Scientist: The target is a bacterial putative Se/S carrier protein-like domain-containing protein, possibly just one domain of it.

Target sequence: MKKEGCYVLILPSIHHILKVEKGAKSRSISVELIPTPRQISSDCGMAVELYPEVLERLLAMVTEINVPDWELYRREGGDYQLVREPGATGSQA

Starting minibinder, our first reference: PLPVTPEEAAELREEVEDFIEGTEKAFRKLRDFPDNLRKALRSYMREFRQLARLLRQVGEEDLLEEMREGFRDSVEEFLPEELDEVEAFINQ

Predicted structure:
């Protein structure tokens, strides 16, 4: 279900999850809706899972459609690290 | 009722259709994860209340009934033990 090296996008509500899924579908960006992992706190119980190859396209879309208050996690070693990437600022190593 | 443009009415219909479809899909994906399913139910109940209030304000009673029935159907299929509470909630 959860894949090593994938990303998990946390959104504040079901409304935002549906908006992101719809936007991704219209742009042919492959994402999956998953149960929010137990290690990640969320009030809505669901999150968006994506592979690294679509990350930049998805985040560009999220910015374009003005989805607020998102957080991005990366799955590493059976755990999740908050990586929050609102852009390429300071992405040097 | 507050007036809406034809474009606004179409957007409301799309939001209701997305709500109904999204609820069923989310519950189906979460059916084996009871804690997540309960959180999703509570999240959708909050969104139902917000959208229902707007639909009443603009006089979209038929669309509100569609949303009520679609939500009820998903709860009945995936969370039947919660159905009585949800029925009371959505019929407020």
């Amino acid at each position: 279900m959860k894949k090593e090296g994938c990303y998990v996008l946390i959104l504040p509500s079901i409304h935002h999850i549906l908006k992101v899924e719809k936007g991704a579908k219209s742009r042919s960006i492959s994402v999956e809706l998953i149960p929010t992992p137990r290690q990640i706190s969320s009030d809505c119980g669901m999150a968006v899972e994506l592979y690294p190859e679509v990350l930049e396209r998805l985040l560009a879309m999220v910015t374009e459609i003005n989805v607020p208050d998102w957080e991005l996690y990366r799955r590493e070693g059976g755990d999740y690290q908050l990586v929050r990437e609102p852009g390429a600022t300071g992405s040097q190593a | 009722p507050l007036p809406v443009t034809p474009e606004e009415a179409a957007e409301l219909r799309e939001e209701v259709e997305d709500f109904i479809e999204g609820t069923e899909k989310a519950f189906r994906k979460l059916r084996d994860f009871p804690d997540n399913l309960r959180k999703a139910l509570r999240s959708y109940m909050r969104e139902f209340r917000q959208l229902a209030r707007l639909l009443r304000q603009v006089g979209e009673e038929d669309l509100l009934e569609e949303m009520r029935e679609g939500f009820r159907d998903s709860v009945e299929e995936f969370l039947p033990e919660e159905l009585d509470e949800v029925e009371a909630f959505i019929n407020q």

What is the site like?

Colleague: It spans a target helix bearing Ile14, His15, Glu21 and Lys22, strand residues Leu33, Pro35 and Met46, and a loop from Ser42 to Gly45. Two binder helices face it. All structures and binding effects here are computed, not measured.

Scientist: In the binder's second helix, Ser43 rests against target Cys44. What does S43T do?

Colleague: It is predicted to be harmful. Thr43 touches target Ser13 instead and hydrogen-bonds to the backbone of target Asp43. Its extra methyl may fit awkwardly here.

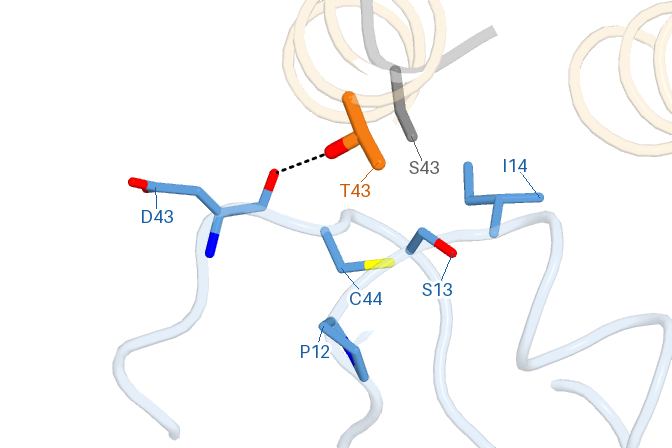
S43T near target Ser13, Asp43 and Cys44, with the old side chain gray, the new one orange and target residues blue. The close-ups each come from a single predicted structure, whose polar contacts are dashed; the text follows the consensus of the predictions, so the two can differ.

Scientist: What about F33N with P34R? The binder's loop residue Phe33 lies against target Pro35, while Pro34 has no lasting contact.

Colleague: The predicted effect is negative. Asn33 only grazes target Pro35, Arg34 finds no steady partner, and binder Asn36 loses its hydrogen bond to target Gly45. Reduced nonpolar contact could matter, as could losing proline's rigidity.

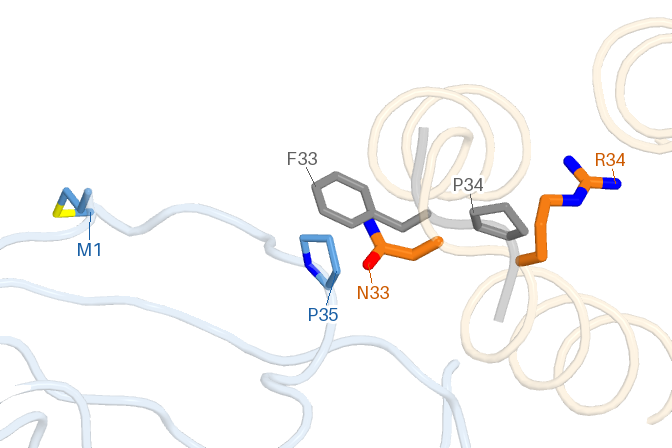
F33N and P34R with target Met1 and Pro35.

Scientist: Binder Asn36 touches target Pro35 and Gly45 and hydrogen-bonds to the backbone of Thr36 and Gly45. How does N36E fare?

Colleague: It is predicted to be damaging, and the binder's placement becomes uncertain. Glutamate cannot donate hydrogen bonds as an amide does, which may explain it.

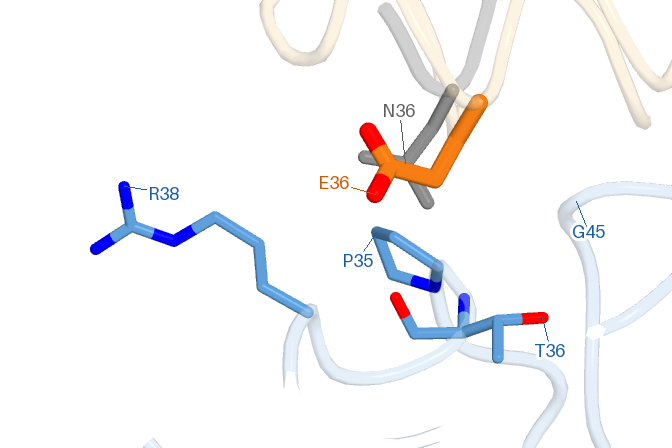
N36E beside target Pro35, Thr36, Arg38 and Gly45.

Scientist: Take D35A with Y44F. Binder Asp35 forms a salt bridge with target Arg38, and binder Tyr44 meets target Ile14.

Colleague: The pair is predicted to be very helpful and becomes the reference. Ala35 gives up the bridge, while Phe44 reaches target Leu18 as well as Ile14. Shedding the hydroxyl probably suits that nonpolar patch, though either mutation could be responsible.

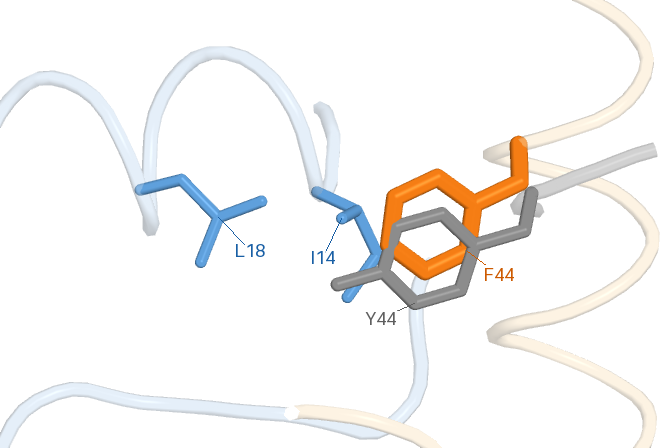
Y44F with target Ile14 and Leu18.

Scientist: Binder Lys29 now lies along target Leu33 and Met46. Ser43 touches target Ile14 and Cys44 and hydrogen-bonds to Ile14's backbone. What follows from K29E with S43P?

Colleague: A strongly negative predicted effect, with no reliable pose. Proline could disrupt the second helix, and glutamate offers less hydrocarbon than lysine for covering nonpolar residues.

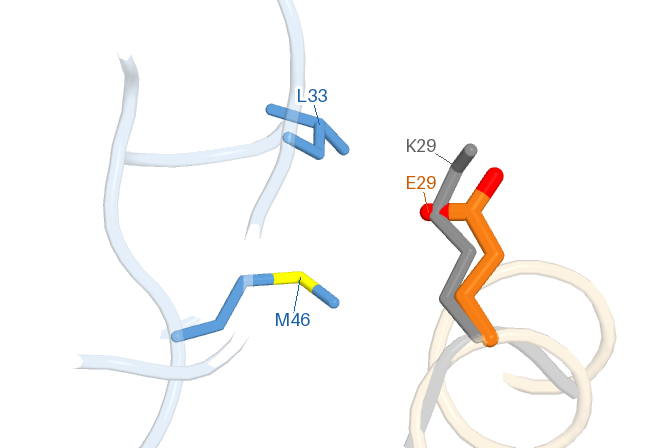
K29E, overlaid on the reference pose, with target Leu33 and Met46.

Scientist: And A26W with K39N? Binder Ala26 touches target Met46. Lys39 runs along target Asp43, Cys44 and Gly45, hydrogen-bonding to Ser42's backbone.

Colleague: This design is predicted to be very harmful, and it cannot be placed confidently. Tryptophan may be too bulky, or asparagine too short to follow the loop.

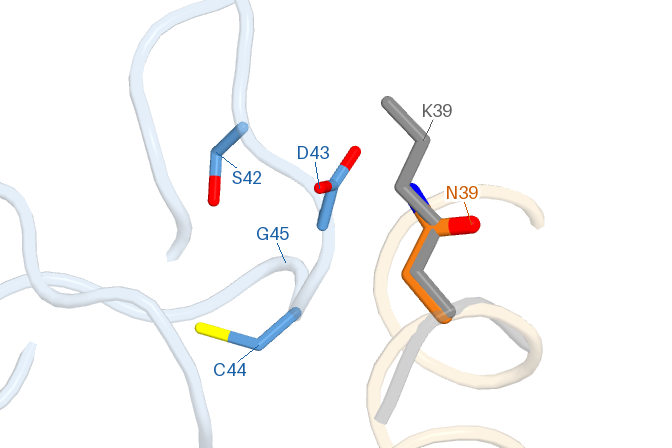
K39N, overlaid on the reference pose, with target Ser42 through Gly45.

Scientist: What if N36K replaces the asparagine bonded to the backbone of target Thr36 and Gly45?

Colleague: That is predicted to be severely damaging, again leaving the pose uncertain. Both charges have now fared poorly, suggesting that this spot prefers a neutral residue.

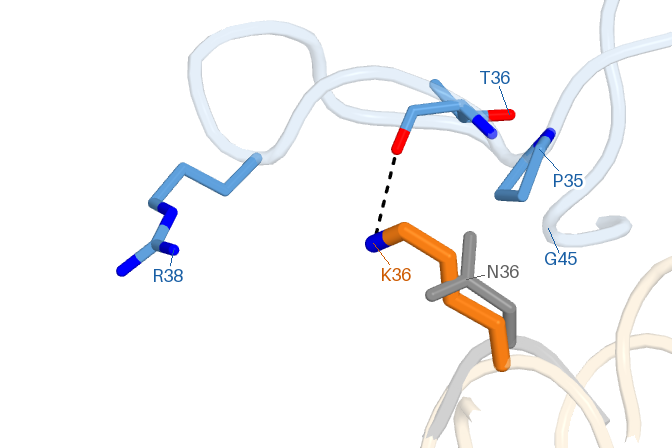
N36K with target Pro35, Thr36, Arg38 and Gly45.

Scientist: Consider F33L with F44V. Binder Phe33 covers target Pro35, and Phe44 covers target Ile14 and Leu18.

Colleague: Together they are predicted to be advantageous, giving a new reference. Leu33 keeps target Pro35, Val44 keeps only Ile14, and binder Ala26 now reaches Ile14 too. Smaller nonpolar side chains may let the helices settle closer.

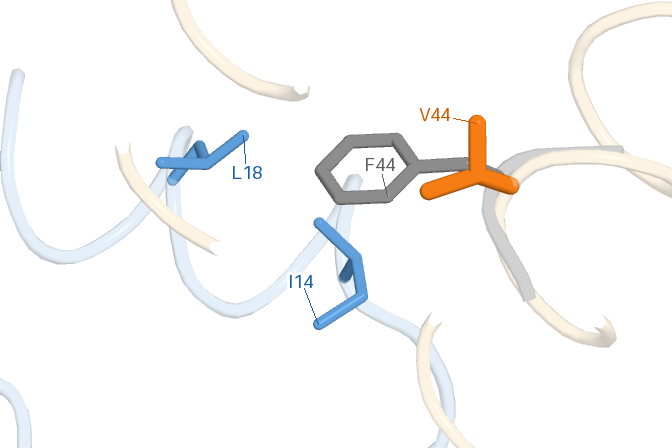
F44V with target Ile14 and Leu18.

Scientist: Binder Pro34 has no stable target contact. What does P34R do alone?

Colleague: Its predicted effect is strongly negative, and no dependable pose emerges. Contacts don't explain this. Proline may help shape the start of the second helix.

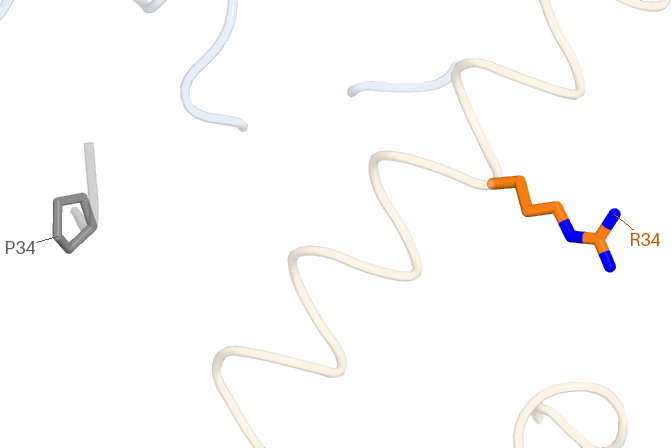
P34R, overlaid on the reference pose, with no target residue near enough to draw.

Scientist: How about L30M with E47Q? Binder Leu30 sits against target Pro35 and Met46, and Glu47 touches and hydrogen-bonds to target His15.

Colleague: Though conservative, the pair is predicted to be very damaging, with the binder's position unresolved. Leucine's branched shape or glutamate's charge may be needed.

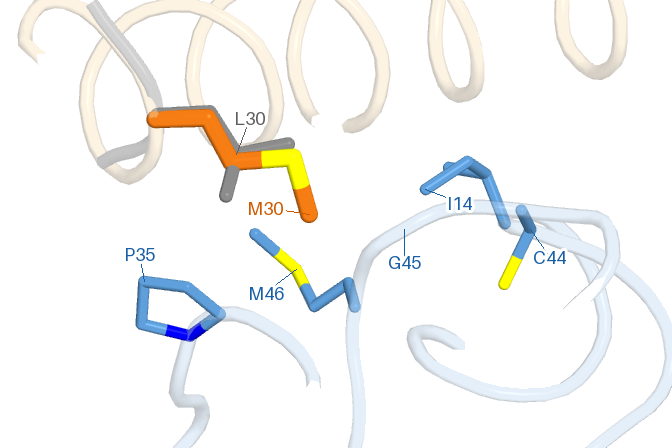
L30M, overlaid on the reference pose, with target Ile14, Pro35, Gly45 and Met46.

Scientist: Then A26T with N36D? Binder Ala26 touches target Ile14 and Met46, while Asn36 bonds to the backbone of target Thr36 and Gly45.

Colleague: The predicted effect is sharply negative, without a trustworthy pose. Aspartate puts another charge at position 36, and threonine brings a hydroxyl to a nonpolar patch. Either might be costly.

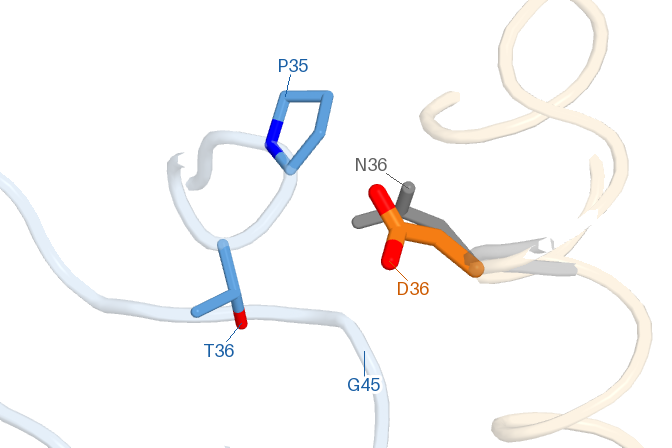
N36D, overlaid on the reference pose, with target Pro35, Thr36 and Gly45.

Scientist: Suppose we combine A26L and S43T. Binder Ala26 meets target Ile14 and Met46, and Ser43 touches target Cys44 and bonds to Ile14's backbone.

Colleague: That is predicted to be highly harmful. Leu26 adds target Gly45, but Thr43 bonds to target Asp43's backbone instead of Ile14's. Binder Leu30 loses target Met46, and Asn36 loses its bond to target Thr36. The interface seems to shift, despite new contacts along the first helix, and threonine's earlier showing means leucine may not be the cause.

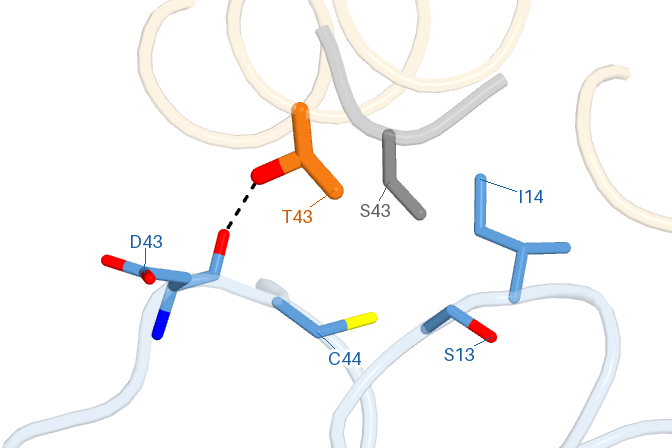
S43T among target Ser13, Ile14, Asp43 and Cys44.

Scientist: What of A40I with E47V? Binder Ala40 touches target Ile14 and shares a backbone hydrogen bond with Cys44. Glu47 bonds to target His15.

Colleague: They are predicted to be very damaging, and no convincing pose remains. Isoleucine could pry the closely spaced backbones apart, and valine's side chain cannot hydrogen-bond to histidine.

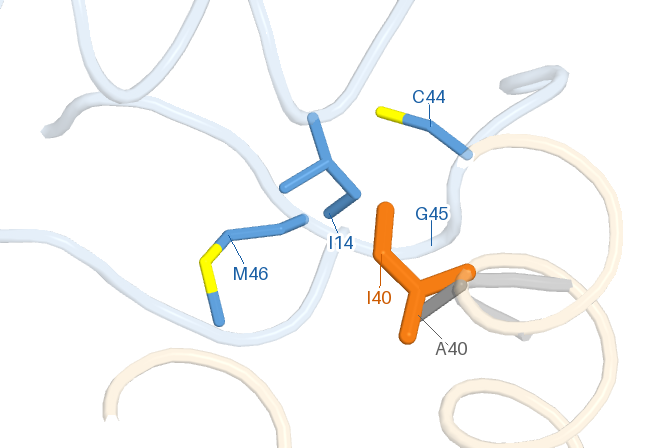
A40I, overlaid on the reference pose, with target Ile14, Cys44, Gly45 and Met46.

Scientist: And S43D with E47D, where binder Ser43 bonds to target Ile14's backbone and Glu47 to target His15?

Colleague: The predicted effect is negative. Asp43 keeps the backbone bond and adds target Ser13, but Asp47 hardly reaches His15, and binder Ala40 loses target Ile14. Aspartate may be too short at position 47.

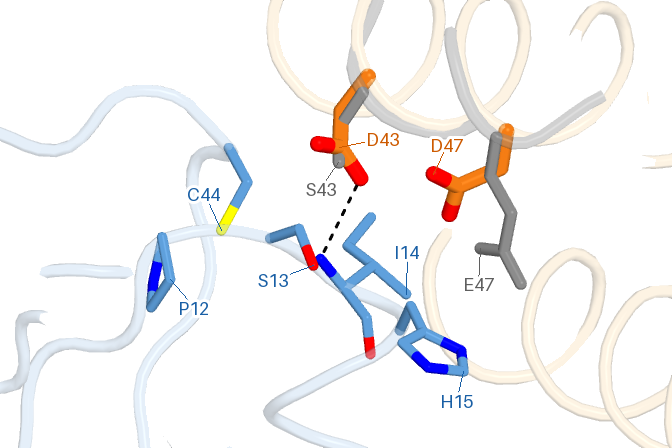
S43D and E47D with target Ser13, Ile14, His15 and Cys44.

Scientist: Binder Ala26 contacts target Ile14 and Met46. What happens with A26I?

Colleague: It is predicted to be helpful and becomes the reference. Ile26 keeps both contacts and adds target Leu18, apparently filling nonpolar space that alanine leaves open. The other replacements here came with second mutations, so their own fit is unclear.

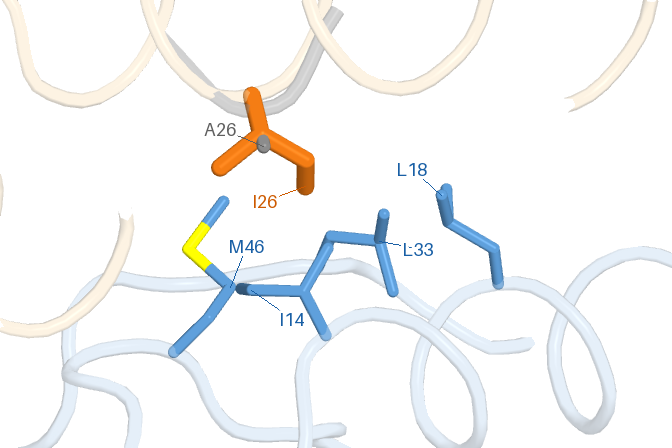
A26I with target Ile14, Leu18, Leu33 and Met46.

Scientist: Now L30R with A40S? Binder Leu30 rests on target Pro35 and Met46, while Ala40 meets target Ile14 and bonds to Cys44's backbone.

Colleague: This is predicted to be very harmful. The binder adopts another pose, where neither new residue holds a steady contact. Added polarity probably disfavors the original nonpolar fit.

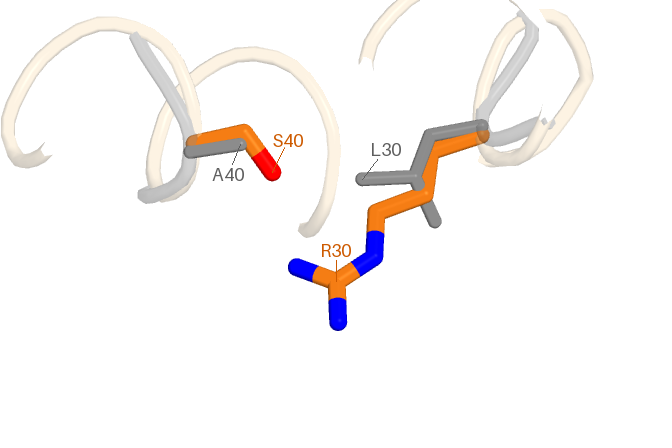
L30R and A40S, with the reference overlaid on the new pose and no target residue near enough to draw.

Scientist: In this reference, binder Ser43 touches target Ile14 and Cys44 and bonds to Ile14's backbone. How does S43T do here?

Colleague: Its predicted effect is strongly negative. Thr43 touches target Ser13 and Ile14 but loses the bond. Binder Ala40 loses target Ile14, Lys39 loses target Cys44, and Glu47 trades its His15 bond for one to Ile14's backbone. Threonine's branch seems to displace the helix.

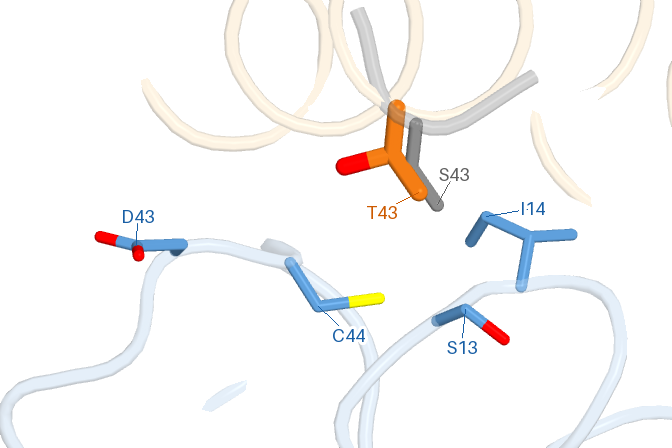
S43T with target Ser13, Ile14, Asp43 and Cys44.

Scientist: What about N36W? Binder Asn36 still touches target Gly45 and bonds to its backbone and Thr36's.

Colleague: It is predicted to be tolerated, with essentially no change, so the reference stays. Trp36 keeps the Thr36 bond and lies against target Pro35, Arg38 and Gly45, while binder Lys39 loses target Asp43. Like asparagine, tryptophan is a neutral hydrogen-bond donor, and its broader contact may offset the lost Gly45 bond.

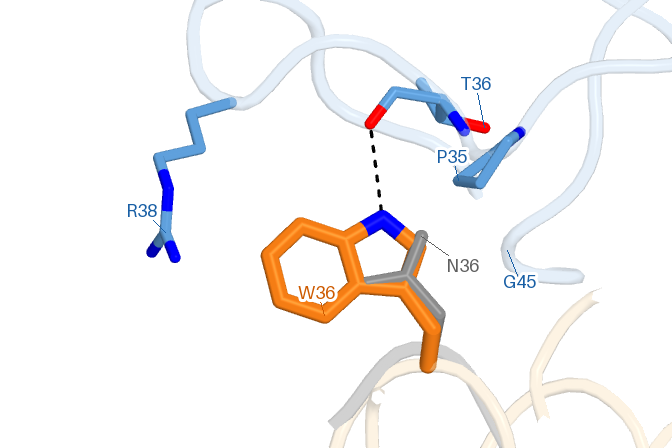
N36W with target Pro35, Thr36, Arg38 and Gly45.

Scientist: And L30E with E47D, given that binder Leu30 covers target Pro35 and Met46, and Glu47 bonds to target His15?

Colleague: The pair is predicted to be severely damaging. In a changed pose, Glu30 has no stable partner and Asp47 forms a salt bridge with target Lys25. A charge probably suits Leu30's nonpolar site poorly.

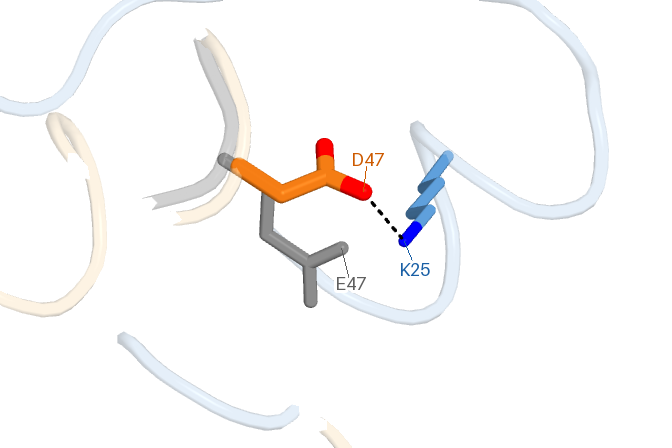
E47D with target Lys25, the reference overlaid on the new pose.

Scientist: Which design is best overall?

Colleague: The one carrying A26I, F33L, D35A and Y44V. It is predicted to be far better than the start, with a confidently modelled interface.

Final sequence: PLPVTPEEAAELREEVEDFIEGTEKIFRKLRDLPANLRKALRSVMREFRQLARLLRQVGEEDLLEEMREGFRDSVEEFLPEELDEVEAFINQ

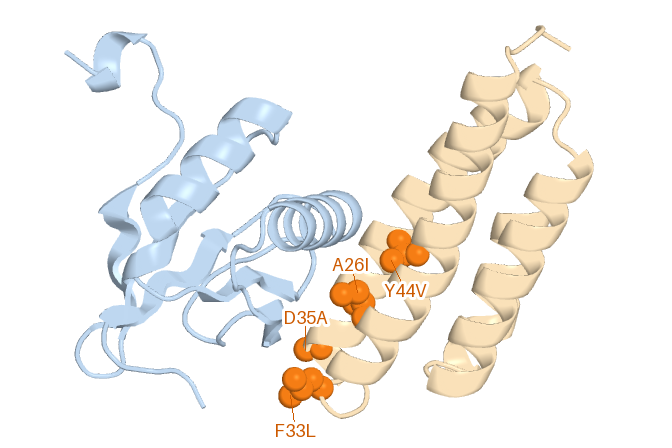
The final complex, with the target pale blue, the binder pale orange and side chains that differ from the start as orange spheres.

Scientist: So what does this target want from a binder?

Colleague: The predictions favor aliphatic side chains over target Ile14, Leu18, Pro35 and Met46, supplied by binder Ile26, Leu30, Leu33 and Val44, with Lys29 alongside. At the target's loop, they favor a neutral hydrogen-bond donor at binder position 36, a long Lys39, and small Ala40 and Ser43. Binder Glu47 reaches target His15. Salt bridges persist from binder Glu14 and Asp18 to target Lys22, and from binder Lys25 to target Glu21, though none is tested directly.

The predictions argue against charge at binder position 36, threonine at 43 and arginine in place of Pro34. Less certainly, since those mutations come in pairs, they also disfavor charge at 30, bulk at 40 and shorter side chains at 39 and 47.